# An antibody Fv against a putative transcriptional regulator from Actinomycetes

The target was a putative transcriptional regulator from Actinomycetes, possibly just one domain of the full protein. Its site was a largely helical surface, with alanines and valines on one side and a series of aspartates on the other. All structures and outcomes here were computed by a model, and none was verified experimentally.

Target sequence: MTIIDRMSRRGYAAGMSGVIDETHPGADELRLSAVLAALSDPARLAAVRALAAVDEVACTELQQRAGLTIGRSTFSYHQRVLREAGVLQARVRGARRMLSLRRDDLDANFPGLLDAVLDTAAEKL

Starting Fv: VH: QVQLVESGGGVVQPGRSLRLSCAASGFTVEDYIMHWVRQTPDRGLEWVAIIAPQSGLKFYADSVKGRFTISRDNYKNTLYLQMNSLRAEDTAVYFCARVSLRYNSYNGMAYWGQGTLVTVSS VL: DIQMTQSPSTLSASVGDRVTITCRASQSISSYLAWYQQKPGKAPKLLIYKASTLQTGVPSRFSGSGSGTEFTLTISGLQPDDFVTYYCLQLRAPHTFGQGTKVEIK

Predicted starting complex, target first:
Amino acid sequence: MTIIDRMSRRGYAAGMSGVIDETHPGADELRLSAVLAALSDPARLAAVRALAAVDEVACTELQQRAGLTIGRSTFSYHQRVLREAGVLQARVRGARRMLSLRRDDLDANFPGLLDAVLDTAAEKL
Amino acid sequence: QVQLVESGGGVVQPGRSLRLSCAASGFTVEDYIMHWVRQTPDRGLEWVAIIAPQSGLKFYADSVKGRFTISRDNYKNTLYLQMNSLRAEDTAVYFCARVSLRYNSYNGMAYWGQGTLVTVSS
Amino acid sequence: DIQMTQSPSTLSASVGDRVTITCRASQSISSYLAWYQQKPGKAPKLLIYKASTLQTGVPSRFSGSGSGTEFTLTISGLQPDDFVTYYCLQLRAPHTFGQGTKVEIK
């Protein structure tokens, strides 16, 4: 079984409509160290906080609304880091790419982690 | 001492618009997830809309999508619901509500206003 | 959308009774369920979130349990103020409430 075959099977999450657009780890493959590393960046943390308020949001809307002053390539990098760690997933719906948090998987594998991250006051810079 | 006070309800004809306000005190409205929820005697409670802190990301119930807009004015510390193309089915008491934990919509709505009545009839 | 079905719709009981209200989700919501109490003419009051976590200031006679698709609210030792209406709320988006359970004095 090749890495591509494993990545393809990993990318589908039951219960979401639309087509899984890009690969991410399966629920049984999440690693705490990878998740914590993905959450350790201020831009990624802001994106996660914005996603936590909604079920699903267009990638372009998240980029605009997360309060980030970063370019498209930098935002795409951050989104990829979050997705590959298993924090978020992407689905294609028509012409739009929709992002959501993997809440069930994060809560099942790391009880209390997402809540602790989401219950902090915004940092003042 | 968290308080939410809705206003702007009234009687309007179908097809018209109305804007509801929710004045907040004891906290900064930008820092918390905020909701609108409505209630009728026959359909009970129905969630309407959510707005995220800072980012302002918005999500709506299918029954109001495209017609209603949730927003906030951070200077006035006030949440709004702009209701366009009103229908008889939109007749309800409208509540604004705040979550207990800033960014987490999954912990429910802990603080509520008293509600404001909207009646849509000819 | 996830539909929530509460049972019973109406429940008759006496002060001091132990009662149980059930909510069933049309698909799994993990533990993302809240319970609300509502007195006539008042806003809903949050009792329990995440299925079993008691909200600050809520009396310990209220408890919740369940996960997946089946959830219960239990009130141990009903008080006069508890004869009101109760709603469950599933907190996956879009959020949906149960139709309510009215607890009436026998």
């Amino acid at each position: 079984m090749t890495i591509i075959d494993r990545m393809s099977r990993r990318g589908y999450a039951a219960g979401m409509s639309g087509v899984i657009d890009e690969t991410h780890p399966g629920a049984d493959e999440l690693r705490l160290s990878a998740v914590l590393a993905a959450l350790s960046d201020p831009a990624r943390l802001a994106a996660v906080r914005a996603l936590a308020a909604v079920d699903e949001v267009a990638c372009t809307e998240l980029q605009q609304r997360a309060g980030l002053t970063i370019g498209r390539s930098t935002f795409s990098y951050h989104q990829r880091v979050l997705r590959e760690a298993g924090v978020l997933q992407a689905r294609v719906r028509g012409a739009r790419r929709m992002l959501s948090l993997r809440r069930d998987d994060l809560d099942a594998n790391f009880p209390g982690l997402l809540d602790a991250v989401l219950d902090t006051a915004a940092e003042k810079l | 001492q968290v308080q939410l006070v809705e206003s702007g309800g009234g009687v309007v004809q179908p097809g018209r618009s109305l804007r509801l306000s929710c004045a907040a005190s004891g906290f900064t409205v930008e820092d918390y997830i905020m909701h609108w929820v409505r209630q009728t005697p026959d359909r009970g409670l129905e969630w309407v809309a959510i707005i995220a802190p800072q980012s302002g990301l918005k999500f709506y119930a299918d029954s109001v999508k495209g017609r209603f807009t949730i927003s906030r004015d951070n200077y006035k510390n006030t949440l709004y619901l702009q209701m366009n193309s009103l229908r008889a089915e939109d007749t309800a008491v409208y509540f604004c509500a705040r979550v207990s934990l800033r960014y987490n919509s999954y912990n429910g709505m802990a603080y509520w206003g008293q509600g404001t009545l909207v009646t849509v009839s000819s | 959308d996830i539909q929530m079905t509460q049972s019973p719709s109406t429940l008759s009981a006496s002060v001091g009774d132990r009662v149980t209200i059930t909510c069933r989700a049309s698909q799994s919501i993990s533990s993302y369920l809240a319970w609300y109490q509502q007195k006539p003419g008042k806003a809903p009051k949050l009792l329990i979130y995440k299925a079993s976590t008691l909200q600050t200031g809520v009396p310990s006679r209220f408890s919740g349990s369940g996960s997946g698709t089946e959830f219960t609210l239990t009130i141990s030792g009903l008080q006069p103020d508890d004869f009101v209406t109760y709603y469950c709320l599933q907190l996956r988006a879009p959020h949906t409430f149960g139709q309510g359970t009215k607890v009436e004095i026998k």

Binder residues carry H: for the heavy chain or L: for the light chain, and target residues have no prefix. Numbering runs sequentially along each chain and follows no antibody scheme.

In the starting model, CDR-H2 lay against Ala50, Val54, Val57, Glu61 and Arg65. CDR-H3 reached from Ala52 and Ala53 across to Leu118 and Asp119, while the light chain made polar contacts with Asp104, Asp107 and Asp115. Each candidate was made from, and compared with, the best design so far, called the template.

## CDR-H2 and the acidic face

The first candidate, H:p.Ala52Ile + L:p.Lys50Tyr, was predicted to bind far more weakly than the starting design. H:Ala52 had only grazed Ala53, whereas L:Lys50 had formed a salt bridge with Asp115. The candidate could not be placed reliably on the target, so its contacts were unknown. Tyrosine cannot supply the lost positive charge, and isoleucine may have been too bulky, but the two effects could not be separated.

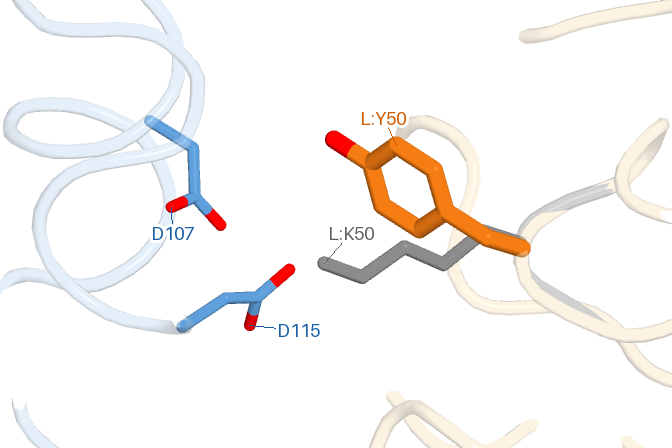
L:p.Lys50Tyr is overlaid on the template's pose near Asp107 and Asp115, with the old side chain gray, the new one orange and target residues blue. These views use one predicted model apiece and draw its polar contacts as dashes; the discussion ignores those that don't recur across predictions.

With H:p.Leu57Trp, predicted binding was weaker. The leucine in CDR-H2 had nestled among Ala50, Val57, Glu61 and Arg65, and the tryptophan version yielded no dependable arrangement of the complex. The large indole ring probably fitted poorly where a compact aliphatic side chain had sat.

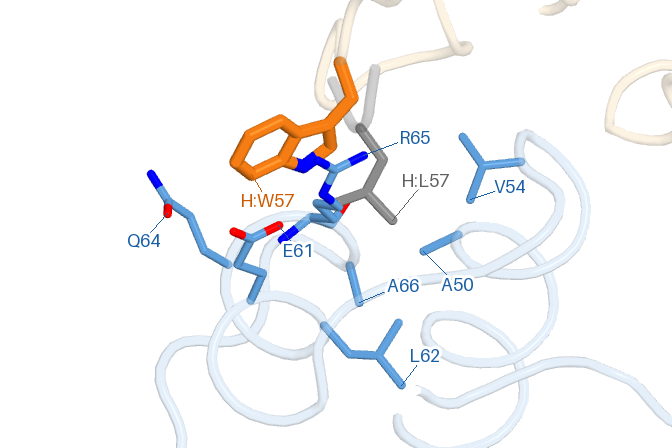
H:p.Leu57Trp is shown with Ala50, Val54, Glu61, Arg65 and their neighbours.

The pair H:p.Tyr103Asp + L:p.Tyr32Arg weakened predicted binding sharply. H:Tyr103 in CDR-H3 had rested against Arg49 and Leu118 and shared a backbone hydrogen bond with Leu118, while L:Tyr32 in CDR-L1 had hydrogen-bonded to Asp107. No trustworthy pose emerged. Replacing an aromatic ring with a carboxylate beside a leucine was a plausible cost, although the light-chain swap could also have been responsible.

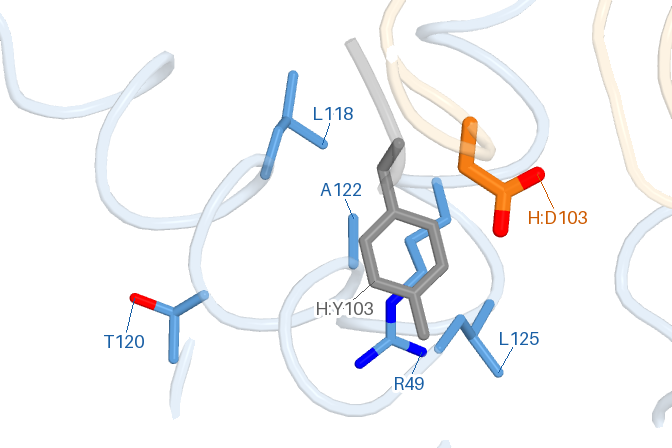
H:p.Tyr103Asp is shown with Arg49, Leu118, Thr120, Ala122 and Leu125.

H:p.Ala52Ser left predicted binding about the same. Serine, like alanine, merely brushed Ala53. Elsewhere, H:Gln54 met Ala122, H:Ser55 hydrogen-bonded to the Arg65 backbone and H:Tyr106 to Asp55, while H:Leu57 lost touch with Val57. The position seemed to tolerate another small residue without benefit, and the starting design remained the template.

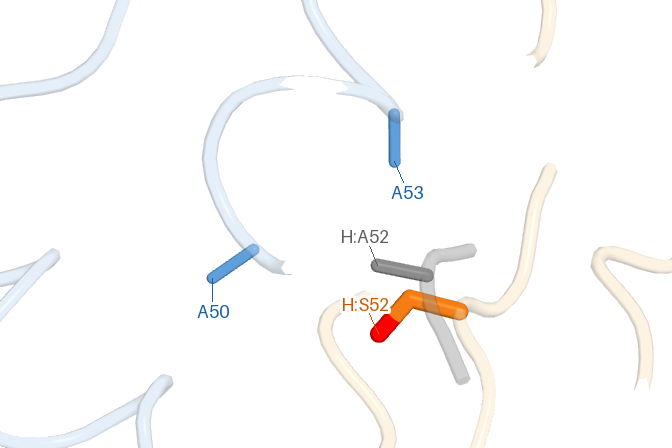
H:p.Ala52Ser is shown beside the target's Ala50 and Ala53.

## CDR-H3 and its light-chain neighbours

The candidate carrying H:p.Arg102Tyr + H:p.Tyr106Glu was predicted to bind much more weakly. H:Arg102 had touched Ala121 and H:Tyr106 had leaned on Arg103; their replacements could not be located with confidence. Glutamate might look like a natural partner for Arg103, but together the swaps removed a positive charge and added a negative one near several aspartates. Electrostatic repulsion was therefore a reasonable inference.

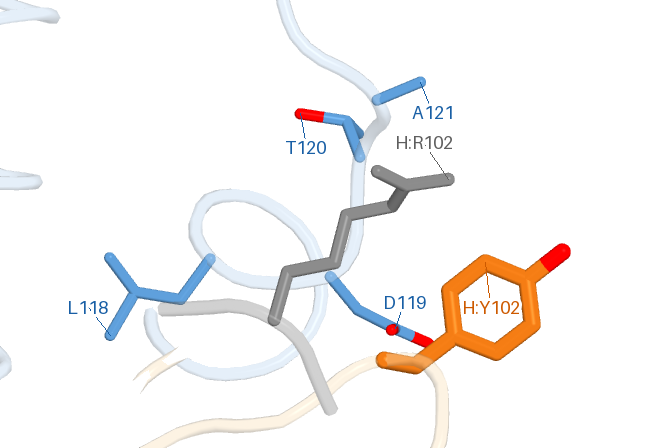
H:p.Arg102Tyr is overlaid on the template's pose near Leu118, Asp119, Thr120 and Ala121.

H:p.Tyr106Arg gave an Fv predicted to bind more tightly. The arginine still lay against Arg103, bringing like charges close, but it also formed a salt bridge with Asp104. In addition, H:Arg102 reached Ala122 and H:Asn104 gained a hydrogen bond to Asp119, while L:Ala93 left Asp55. The surrounding acids apparently outweighed the unfavourable neighbour. This candidate became the template.

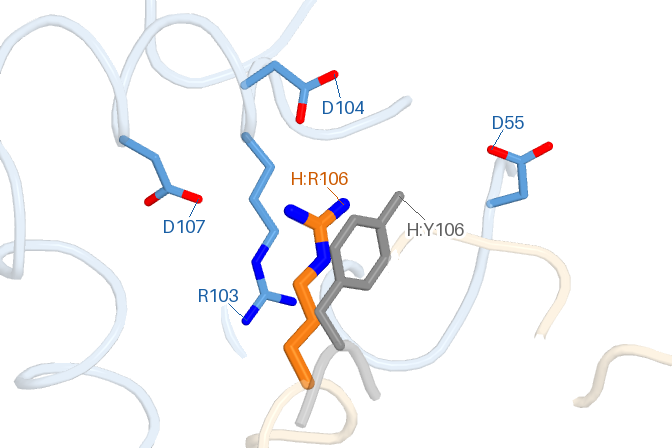
H:p.Tyr106Arg is shown with Asp55, Arg103, Asp104 and Asp107.

Against that new template, H:p.Ser105Tyr + L:p.Tyr32Lys was predicted to bind more weakly. H:Ser105 had made only glancing contact with Ala52 and Arg103, whereas the tyrosine covered Ala53, Val54 and Asp55 and hydrogen-bonded to Asp55. The light-chain swap traded a hydrogen bond with Asp107 for a salt bridge with Asp55. However, the pose shifted, separating H:Leu101 from Asp119 and H:Arg102 from Ala121 and Ala122. Attractive local contacts may have come at the expense of the loop's overall fit.

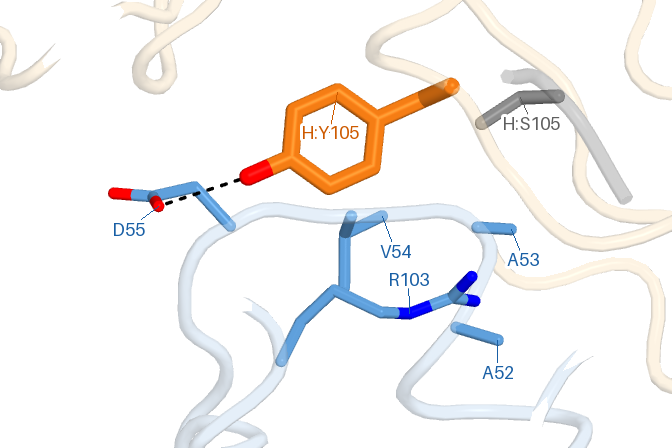
H:p.Ser105Tyr is shown with Ala52, Ala53, Val54, Asp55 and Arg103.

## The patch around Val54 and Arg65

Weaker binding was predicted for H:p.Leu57Phe. In the template, leucine touched Ala50, Val54, Val57, Glu61 and Arg65, of which phenylalanine retained only Val54 and Arg65. Hydrogen bonds from H:Asn104 to Asp119 and from L:Tyr32 to Asp107 also disappeared, although CDR-H3 picked up other contacts. Since both side chains are hydrophobic, shape seemed the likelier cause.

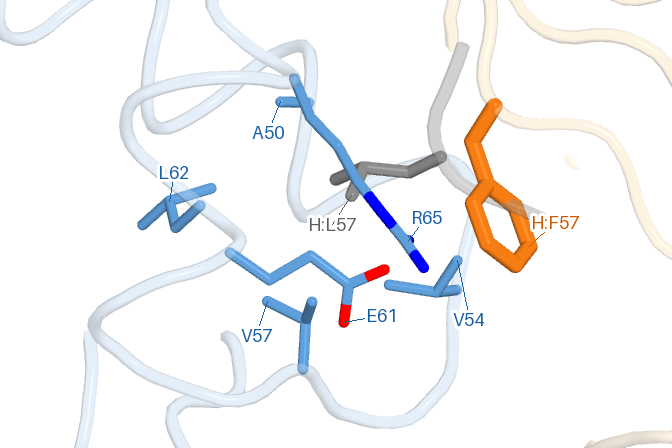
H:p.Leu57Phe is shown among Ala50, Val54, Val57, Glu61, Leu62 and Arg65.

H:p.Leu57Tyr also lowered the predicted affinity. Of leucine's partners, tyrosine kept only Arg65, and the Fv moved on the target. H:Ser55 gained a hydrogen bond to the Arg65 backbone, but L:Arg92 lost its salt bridge with Asp104 and H:Asn104 its bond to Asp119. This reinforced the inference that aromatic rings suited the patch poorly.

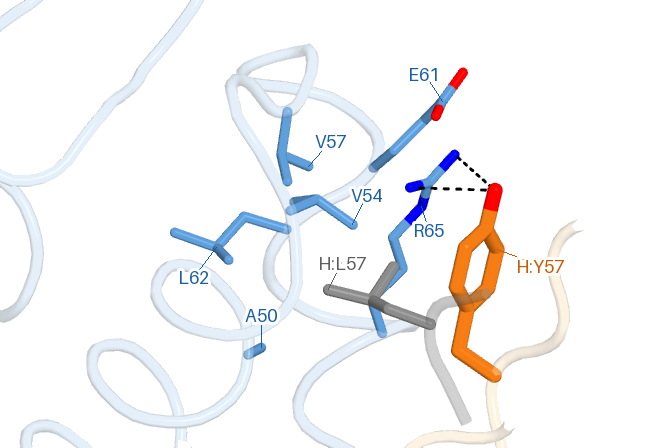
H:p.Leu57Tyr is shown among Ala50, Val54, Val57, Glu61, Leu62 and Arg65.

## Across the heavy-chain loops

Combining H:p.Leu101Tyr + H:p.Arg106Tyr produced a candidate predicted to bind more weakly. H:Tyr101 kept leucine's contact with Asp119 but not that with Thr120. The restored H:Tyr106 lay against Arg103 and hydrogen-bonded to it, giving up the salt bridge with Asp104. Undoing the earlier favourable swap probably contributed, and the effect of H:Tyr101 alone remained unknown.

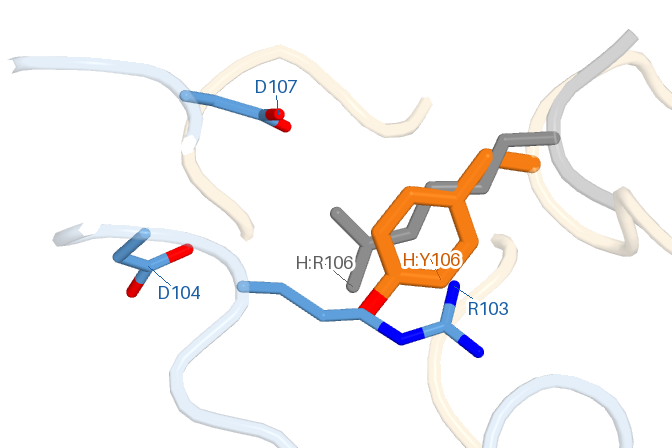
H:p.Arg106Tyr is shown with Arg103, Asp104 and Asp107.

For H:p.Ile33Val + H:p.Leu57Ile, the prediction was again weaker binding. Shortening H:Ile33 in CDR-H1 left it scarcely reaching Ala53. H:Ile57 held Val54, Val57 and Arg65 but missed Ala50 and Glu61. Both swaps were conservative, yet each thinned the packing, so either could have accounted for the decline. The template still differed from the start only by H:Arg106.

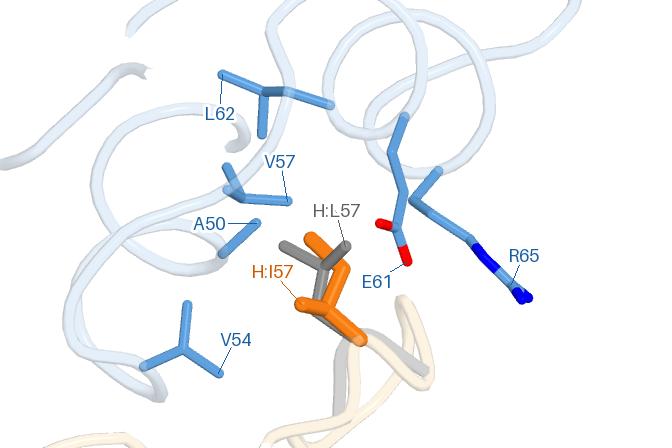
H:p.Leu57Ile is shown among Ala50, Val54, Val57, Glu61, Leu62 and Arg65.

The candidate with H:p.Leu101Arg + H:p.Ser105Pro was predicted to bind far more tightly. H:Arg101 touched Asp119, without a modelled salt bridge, and no longer met Thr120. H:Pro105 settled against the target's Ala52, which serine had only skimmed. Nearby, H:Arg106 moved away from Arg103 and gained a salt bridge with Asp115, while H:Asn104 lost a hydrogen bond to Arg103.

The added positive charge may have complemented the acidic surface, and proline may have held CDR-H3 in a shape that improved its charge pairing. Neither swap was tried alone, so the gain belonged to the pair. Both were carried forward in the new template.

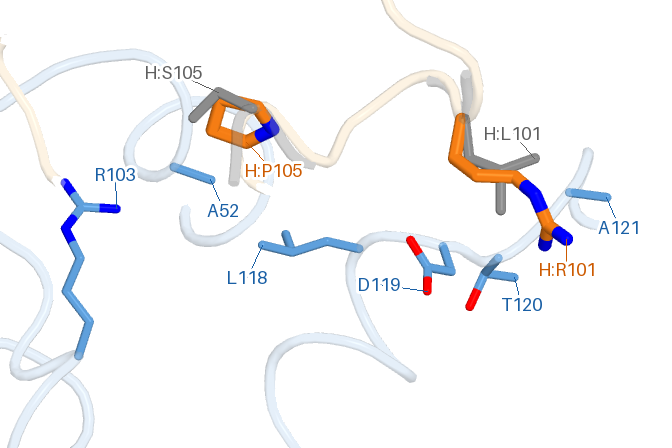
H:p.Leu101Arg + H:p.Ser105Pro is shown with Ala52, Arg103, Leu118, Asp119, Thr120 and Ala121.

Predicted binding became far weaker with H:p.Arg102Lys + H:p.Asn104Ser. H:Arg102 had contacted Ala122, and H:Asn104 had hydrogen-bonded to Asp115 and Asp119 while lying against Leu118. The model found no convincing placement for this candidate. Lysine preserved the charge, and serine may have been too short to span those aspartates, but a need for arginine at H:102 could not be excluded.

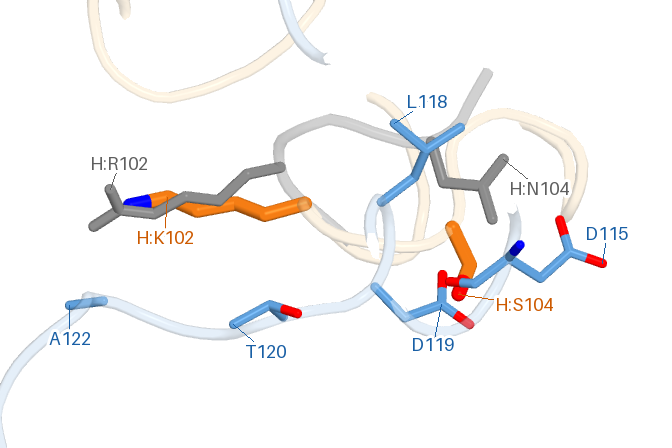
H:p.Arg102Lys + H:p.Asn104Ser is overlaid on the template's pose near Asp115, Leu118, Asp119, Thr120 and Ala122.

H:p.Ser55Asn, in CDR-H2, was predicted to bind more weakly. Asparagine kept serine's contact with Arg65 and also reached Ala50, so the contacts did not explain the loss. The swap was not retained.

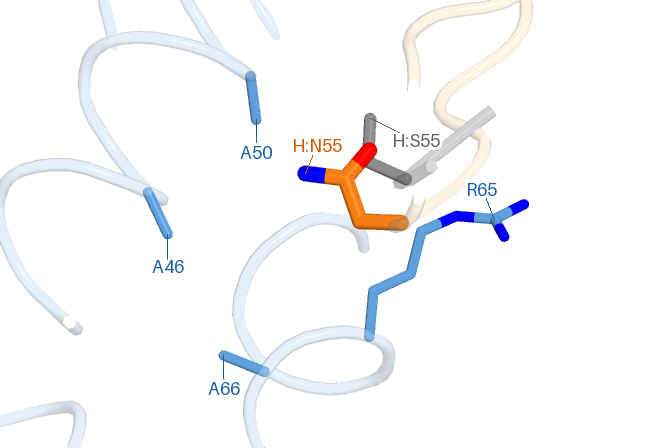
H:p.Ser55Asn is shown with Ala46, Ala50, Arg65 and Ala66.

## The whole interface

The best design carried H:p.Leu101Arg + H:p.Ser105Pro + H:p.Tyr106Arg, all in CDR-H3. It was predicted to bind far more tightly than the starting Fv, although confidence in its modelled interface was only moderate.

Final Fv: VH: QVQLVESGGGVVQPGRSLRLSCAASGFTVEDYIMHWVRQTPDRGLEWVAIIAPQSGLKFYADSVKGRFTISRDNYKNTLYLQMNSLRAEDTAVYFCARVSRRYNPRNGMAYWGQGTLVTVSS VL: DIQMTQSPSTLSASVGDRVTITCRASQSISSYLAWYQQKPGKAPKLLIYKASTLQTGVPSRFSGSGSGTEFTLTISGLQPDDFVTYYCLQLRAPHTFGQGTKVEIK

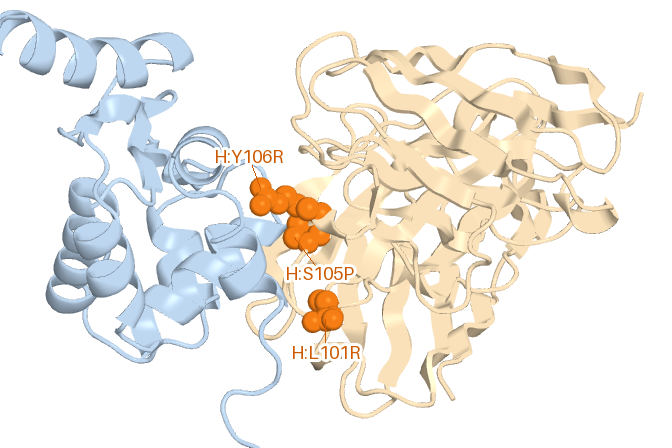
The final complex is shown with the target pale blue, the binder pale orange and the side chains that differ from the start as orange spheres.

On the acidic face, the predictions favoured positive charges and hydrogen-bond donors. H:Arg106, the only swap shown to help by itself, ended in salt bridges with Asp107 and Asp115. L:Lys50 paired with Asp115 and L:Arg92 with Asp104, while H:Asn104, H:Asn107 and L:Tyr32 supplied hydrogen bonds to the aspartates. H:Arg101 beside Asp119 and H:Pro105 against Ala52 were favoured together, with the aromatic H:Tyr103 retained against Arg49 and Leu118.

On the more hydrophobic side, the predictions favoured closely fitting aliphatic residues and small neighbours: leucine at H:57, which outperformed every replacement tried, H:Ile33 against Ala53, serine at H:55, and alanine or serine at H:52. They argued directly against aromatic rings at H:57 and asparagine at H:55. Less conclusively, because those swaps came in pairs, they argued against acidic residues in CDR-H3, a bulky side chain at H:105, and shortening H:Asn104.